Editing a minibinder against a bacterial transposase

The binder covers a largely helical surface, where nonpolar side chains and tyrosines lie beside a few acidic residues. It belongs to a bacterial protein containing a transposase IS116/IS110/IS902 C-terminal domain.

Target sequence: MLAASIESIKSLQSQLKKLDQSIARVLDGIPNTLQSVPGIGPVLAAGILSEIGDIHRFKDQASLAKYAGLTWSKHQSGKFEADARKMIRSGNRYLRYYLIEAANSVQRNLPEYRAYYQQKYREVNKHQHKRALALTARKLVRMVDALLRNNQLYTPERPVKHT

Starting binder, 63 residues: MEEEELIESLRELLRAAREAKEAANSGGFSAVAIRFRILERLVERNGSSNPEFAEIFEEFRSL

The two are predicted to dock like this:
Amino acid sequence: MLAASIESIKSLQSQLKKLDQSIARVLDGIPNTLQSVPGIGPVLAAGILSEIGDIHRFKDQASLAKYAGLTWSKHQSGKFEADARKMIRSGNRYLRYYLIEAANSVQRNLPEYRAYYQQKYREVNKHQHKRALALTARKLVRMVDALLRNNQLYTPERPVKHT
Amino acid sequence: MEEEELIESLRELLRAAREAKEAANSGGFSAVAIRFRILERLVERNGSSNPEFAEIFEEFRSL
Repeated sequence: MLAASIESIKSLQSQLKKLDQSIARVLDGIPNTLQSVPGIGPVLAAGILSEIGDIHRFKDQASLAKYAGLTWSKHQSGKFEADARKMIRSGNRYLRYYLIEAANSVQRNLPEYRAYYQQKYREVNKHQHKRALALTARKLVRMVDALLRNNQLYTPERPVKHT
Repeated sequence: MEEEELIESLRELLRAAREAKEAANSGGFSAVAIRFRILERLVERNGSSNPEFAEIFEEFRSL
């Protein structure tokens, strides 16, 4: 029975690989620069693009972050830590998921993002990973917006400017 | 990519989703569901009128 379970897992992995190739071929027909970022592969790029649509429908990166539900009520009186940890649930849950998954991958590949993740991780005693990932995803929204809005490629020597 | 090729890929996805559910592989099922959502959104973006897409997506939702 263990051998049959292992073969089922391997078969699913092979099927997902074929499907990811199909997604990549569809994505080739959509101009974008997201895959130039180390840690953003075709599935996450397709997910992000499919939920964003036209980047210009968003006024700025803050509007995009709000749409993804990556904003927090940090100014409510008397509840600083609890409110800082409560994400607004009114956003696009699929886009939020892709951005958080991308943030986890990017922080493993980019020193700036890894340093930011580690800093946010160490700031609290509870929910360190989940909080740090959500904040890293919020930082990643700025890069995603800049890359898509300006049709820029990511370069490791010059981080994308956020003006 | 041709519509027929994409439809074939989506039907393979349906089979993979059923296999994952039968095996109680919730992680595998979730991985397939994410690909389904992505493809559904991309098909909607392209504006295809082929009813087979709607049939496949409805069949997946019934799982």

The structures and binding effects described here may be plausible, but all are computed, not measured. Each step edits the running best, initially the starting binder.

What happens with S9L+L42Q, which adds a leucine to the binder's first helix and removes one from its second?

Result: Predicted affinity rises, and this becomes the running best. Ser9 hydrogen-bonded to target Ser22, whereas Leu9 lies against target Ser22, Ile23 and Val26, a mostly nonpolar patch that plausibly suits it. Gln42 gives up contact with target Val26 and Ser50. The binder also shifts, and neither edit can be credited alone.

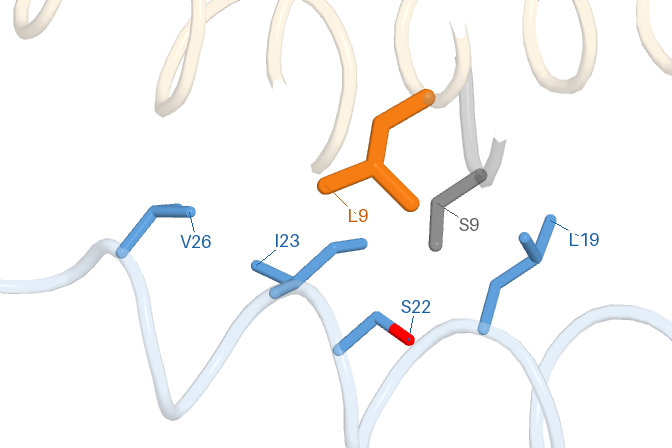
S9L, with the old side chain gray, the new one orange, and target Leu19, Ser22, Ile23 and Val26 blue. These views use one predicted model apiece and draw its polar contacts as dashes; the text counts only contacts that most of the models share.

How does L9A+R41M fare?

Result: It ranks far worse. Ala9 only grazes the target, and Met41, in the second helix, still touches target Ser50 but loses arginine's salt bridge to target Glu51. Either loss could matter.

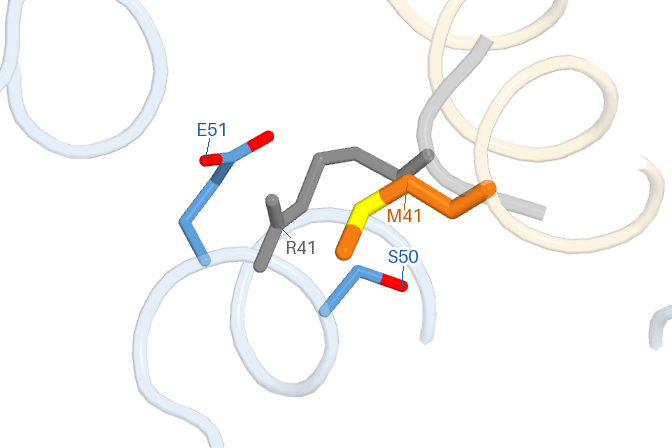
R41M beside target Ser50 and Glu51.

What about E12M+E19R+R41G?

Result: Predicted binding is greatly reduced. In the first helix, Met12 loosens contact with target Leu19, and Arg19 loses a hydrogen bond to target Gln15. Gly41 has no side chain to reach target Glu51 and may destabilize its helix. The binder shifts as well.

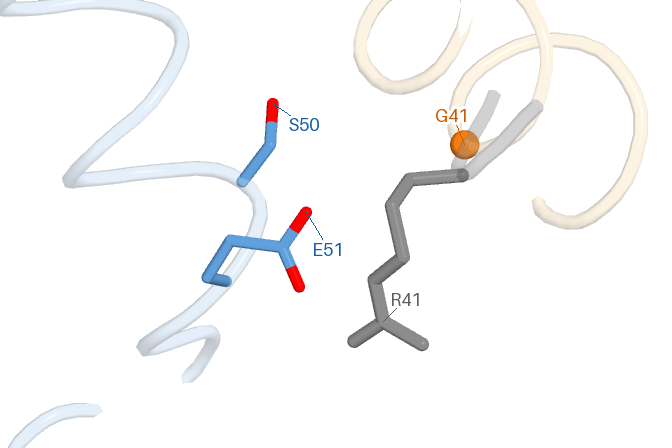
R41G beside target Ser50 and Glu51.

Which way does L9M+F29W+R41S go?

Result: Predicted affinity falls. Met9 trades target Ile23 and Val26 for Leu19, while Ser41 offers target Glu51 a hydrogen bond in place of a salt bridge. Binder position 29 makes no lasting contact before or after.

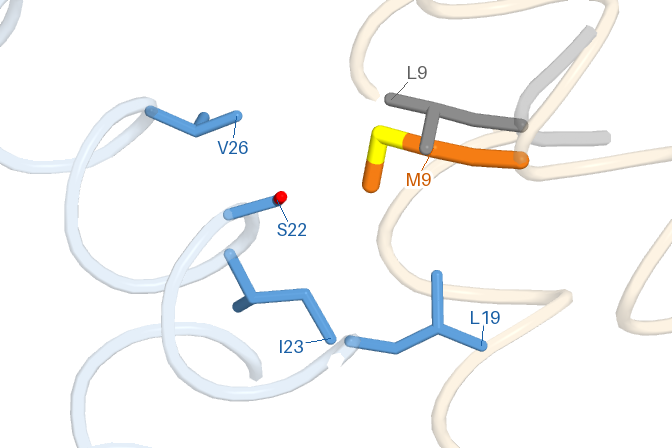
L9M with target Leu19, Ser22, Ile23 and Val26.

What follows from G28L+I34A, both in the second helix?

Result: The design is predicted to bind more tightly, and both edits carry forward. Leu28 meets target Ile9 and Leu12, nonpolar surface that glycine hardly reached. Ala34 releases target Val43 but stays against target Tyr97 and Tyr98, its backbone hydrogen-bonding to the latter. Binder Ile38 gains target Val43 and Tyr98, so the helix may be settling more closely.

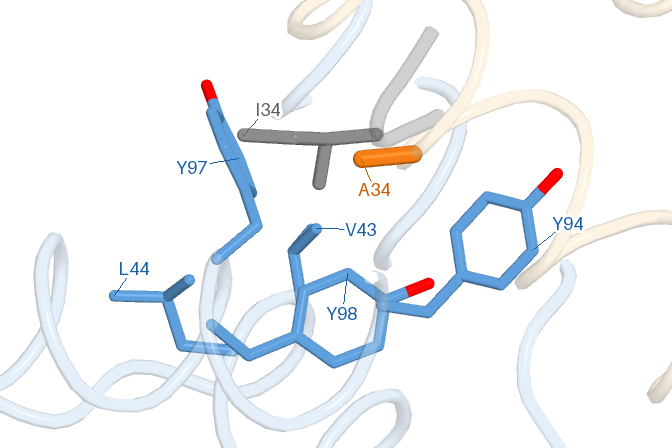
I34A with target Val43, Leu44, Tyr94, Tyr97 and Tyr98.

What would you expect of E8R+A16L+S30L?

Result: Predicted binding is improved, giving a new running best. Where alanine only brushed target Leu12, binder Leu16 nestles against target Leu12, Gln15 and Leu16. Leu30 reaches target Tyr94 and Tyr97, which serine did not, while Arg8 just skims target Ser22. Added nonpolar burial is a likely reason, though no edit is isolated.

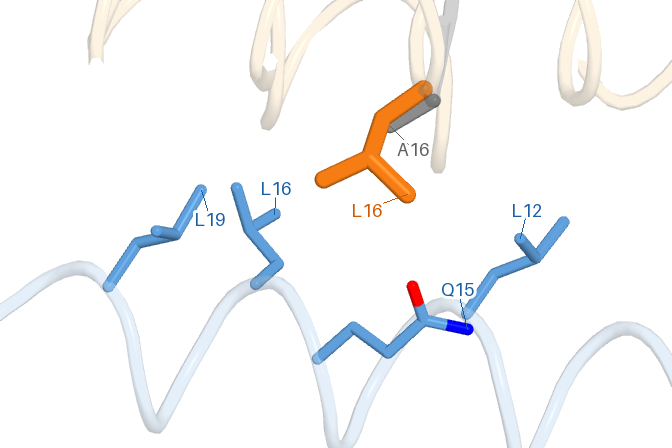
A16L with target Leu12, Gln15, Leu16 and Leu19.

What if two alanines become aromatic, in A31Y+A34W?

Result: Predicted affinity falls sharply. Tyr31 leaves target Tyr97 for target Leu16 and a hydrogen bond to target Asp20, and Trp34 adds target Tyr94. However, binder Leu16, Asn25 and Leu30 each lose a contact, suggesting that the large rings disturb the surrounding fit.

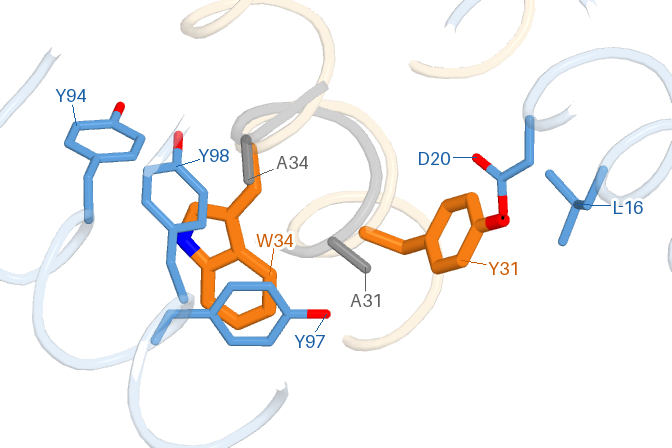
A31Y+A34W with target Leu16, Asp20, Tyr94, Tyr97 and Tyr98.

How does R35Q+R41F, replacing two second-helix arginines, compare?

Result: It is predicted to bind more weakly. Gln35 stays against target Leu16 and Ile23, and Phe41 rests on target Ser50 and Glu51. Neither is charged, so the salt bridges to target Asp20 and Glu51 disappear.

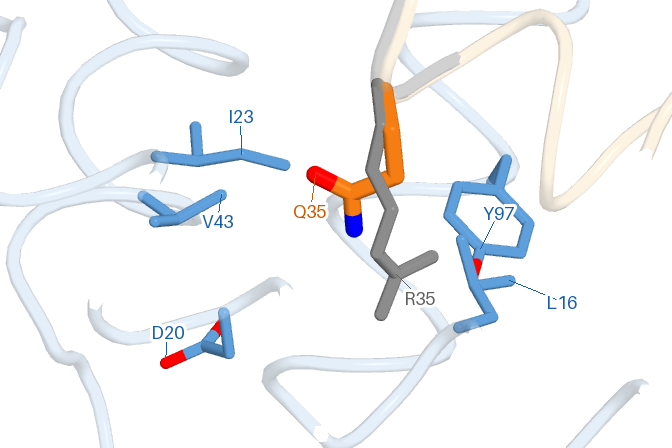
R35Q with target Leu16, Asp20, Ile23, Val43 and Tyr97.

What does E2V+R15E do in the first helix?

Result: Predicted binding is essentially unchanged, and the running best stays. Val2 loses a faint contact with target Val26, and Glu15 loses arginine's hydrogen bond to target Gln15. Both interactions seem dispensable.

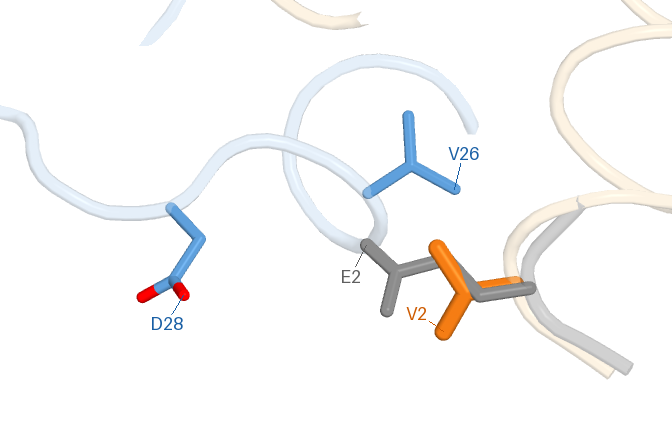
E2V near target Val26 and Asp28.

And R35N+R41K?

Result: It ranks about the same and is not kept. Asn35 retains target Leu16 and Ile23, Lys41 only brushes target Ser50, and both salt bridges are gone. Lysine does preserve a positive charge, which may be enough near target Glu51, but the contacts alone do not explain this tolerance.

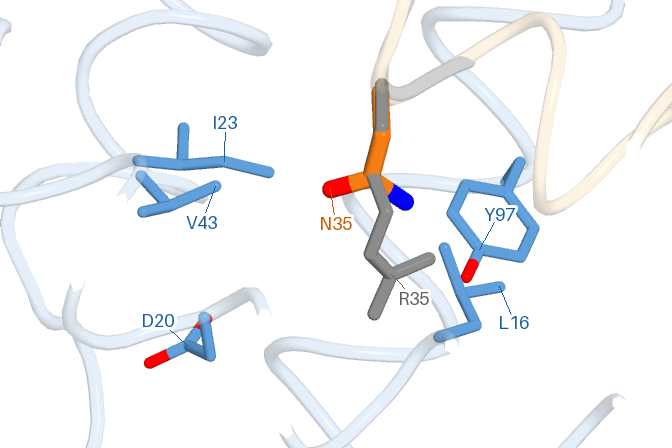
R35N with target Leu16, Asp20, Ile23, Val43 and Tyr97.

Where does L13H+R41V land?

Result: It is predicted to bind much more weakly. His13, in the first helix, keeps target Leu19 and adds Ile23, but a polar ring probably suits these nonpolar neighbors poorly. Val41 touches target Ser50 without arginine's hydrogen bond or charge, and binder Leu9 loses target Ile23.

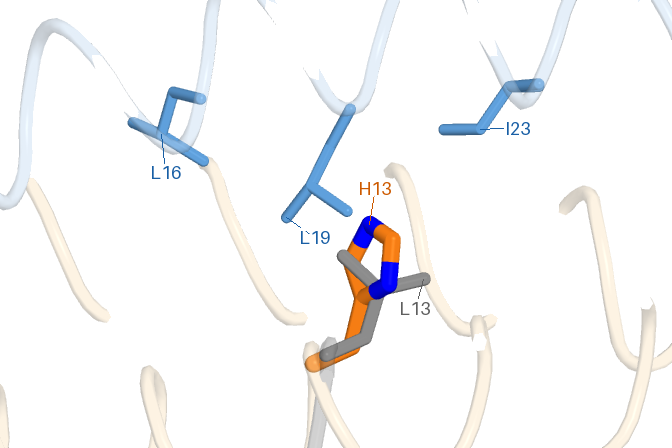
L13H with target Leu16, Leu19 and Ile23.

What comes of R15Y+L16R?

Result: Predicted affinity holds about level, so the running best stands. Tyr15 drops the hydrogen bond to target Gln15, but Arg16 supplies one and exchanges target Leu12 and Leu16 for Leu19. Its long side chain may partly stand in for leucine.

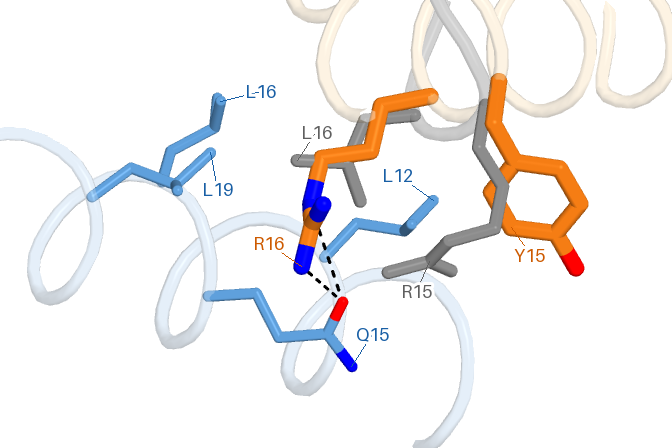
R15Y+L16R with target Leu12, Gln15, Leu16 and Leu19.

How does the second helix take R35Y+I38V+Q42W?

Result: The design ranks far worse. Tyr35 replaces the salt bridge to target Asp20 with a hydrogen bond, and Trp42 loses glutamine's bond to the backbone of target Asp28. Ile38 touched target Leu27, Val43, Gly47 and Tyr98, but the shorter valine keeps only Tyr98, possibly leaving a gap.

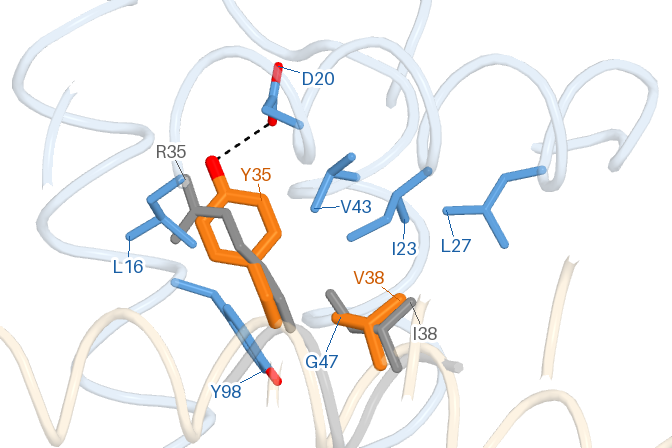
R35Y+I38V with target Leu16, Asp20, Ile23, Leu27, Val43, Gly47 and Tyr98.

What is your guess for E5Y+R41L?

Result: Predicted binding is reduced. Tyr5, in the first helix, keeps target Val26 and gains hydrogen bonds to target Ser22 and Arg25. Leu41 scarcely reaches target Ser50 and Glu51, and the loss of arginine there may outweigh those gains.

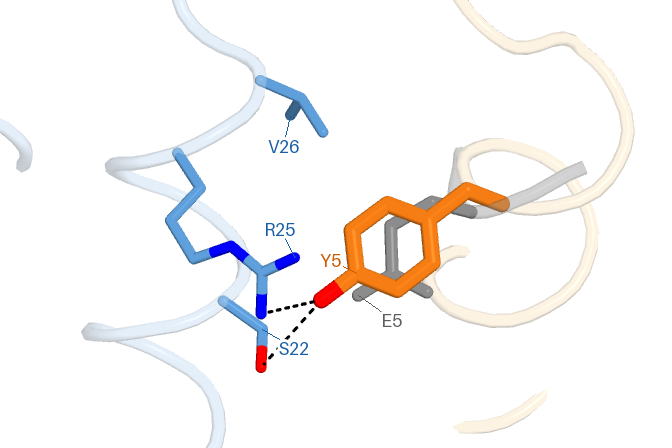
E5Y with target Ser22, Arg25 and Val26.

What happens when V32N+I38Q brings in two amides?

Result: Predicted affinity falls steeply. Asn32 touches target Leu16, as valine did. Gln38 keeps target Gly47 and Tyr98 and hydrogen-bonds to the backbone of target Val43, but loses target Leu27. Burying polar groups on this nonpolar surface probably costs more than the bond returns.

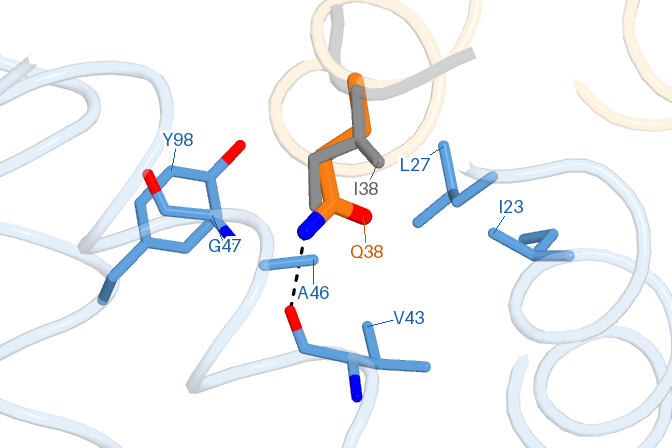
I38Q with target Ile23, Leu27, Val43, Ala46, Gly47 and Tyr98.

How about R37L+L39F, in the second helix?

Result: Predicted binding is strongly reduced. Leu37 keeps target Tyr94 but forfeits the salt bridge to target Glu51. Phe39 spreads from target Ile23 onto Val26 and Leu27, while binder Leu6 and Ile38 lose those two partners, respectively. Lost charge, crowding or both could be responsible.

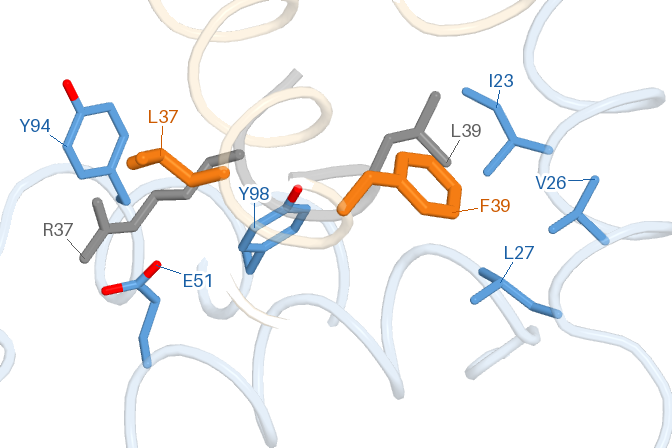
R37L+L39F with target Ile23, Val26, Leu27, Glu51, Tyr94 and Tyr98.

The best design overall carries E8R+S9L+A16L+G28L+S30L+I34A+L42Q. It ranks far better than the start, and its interface is predicted with confidence.

Final sequence: MEEEELIRLLRELLRLAREAKEAANSGLFLAVAARFRILERQVERNGSSNPEFAEIFEEFRSL

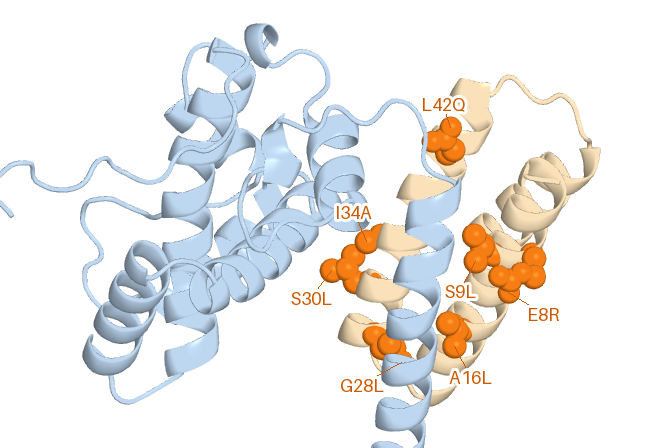
The final complex, with the target pale blue, the binder pale orange, and side chains that differ from the start as orange spheres.

So what does this target want? Because edits came in groups, each preference is an inference. The predictions favor leucines at binder positions 9, 13, 16 and 28, along the target helix running through Leu12, Leu19 and Val26, although arginine at binder position 16 appears tolerated. They also favor binder Leu30 and small residues at 31 and 34 against the target's tyrosines, with binder Ile38 filling the space among target Leu27, Val43, Gly47 and Tyr98.

Near target Glu51, the predictions favor positive charge: arginine at binder position 37, and arginine or lysine at 41. The salt bridge from binder Arg35 seems less essential. They disfavor designs with a neutral residue at binder position 37 or 41, polar groups at 13, 32 or 38, shorter side chains at 9 or 38, or large rings at 31, 34 or 39, even when those rings add contacts of their own.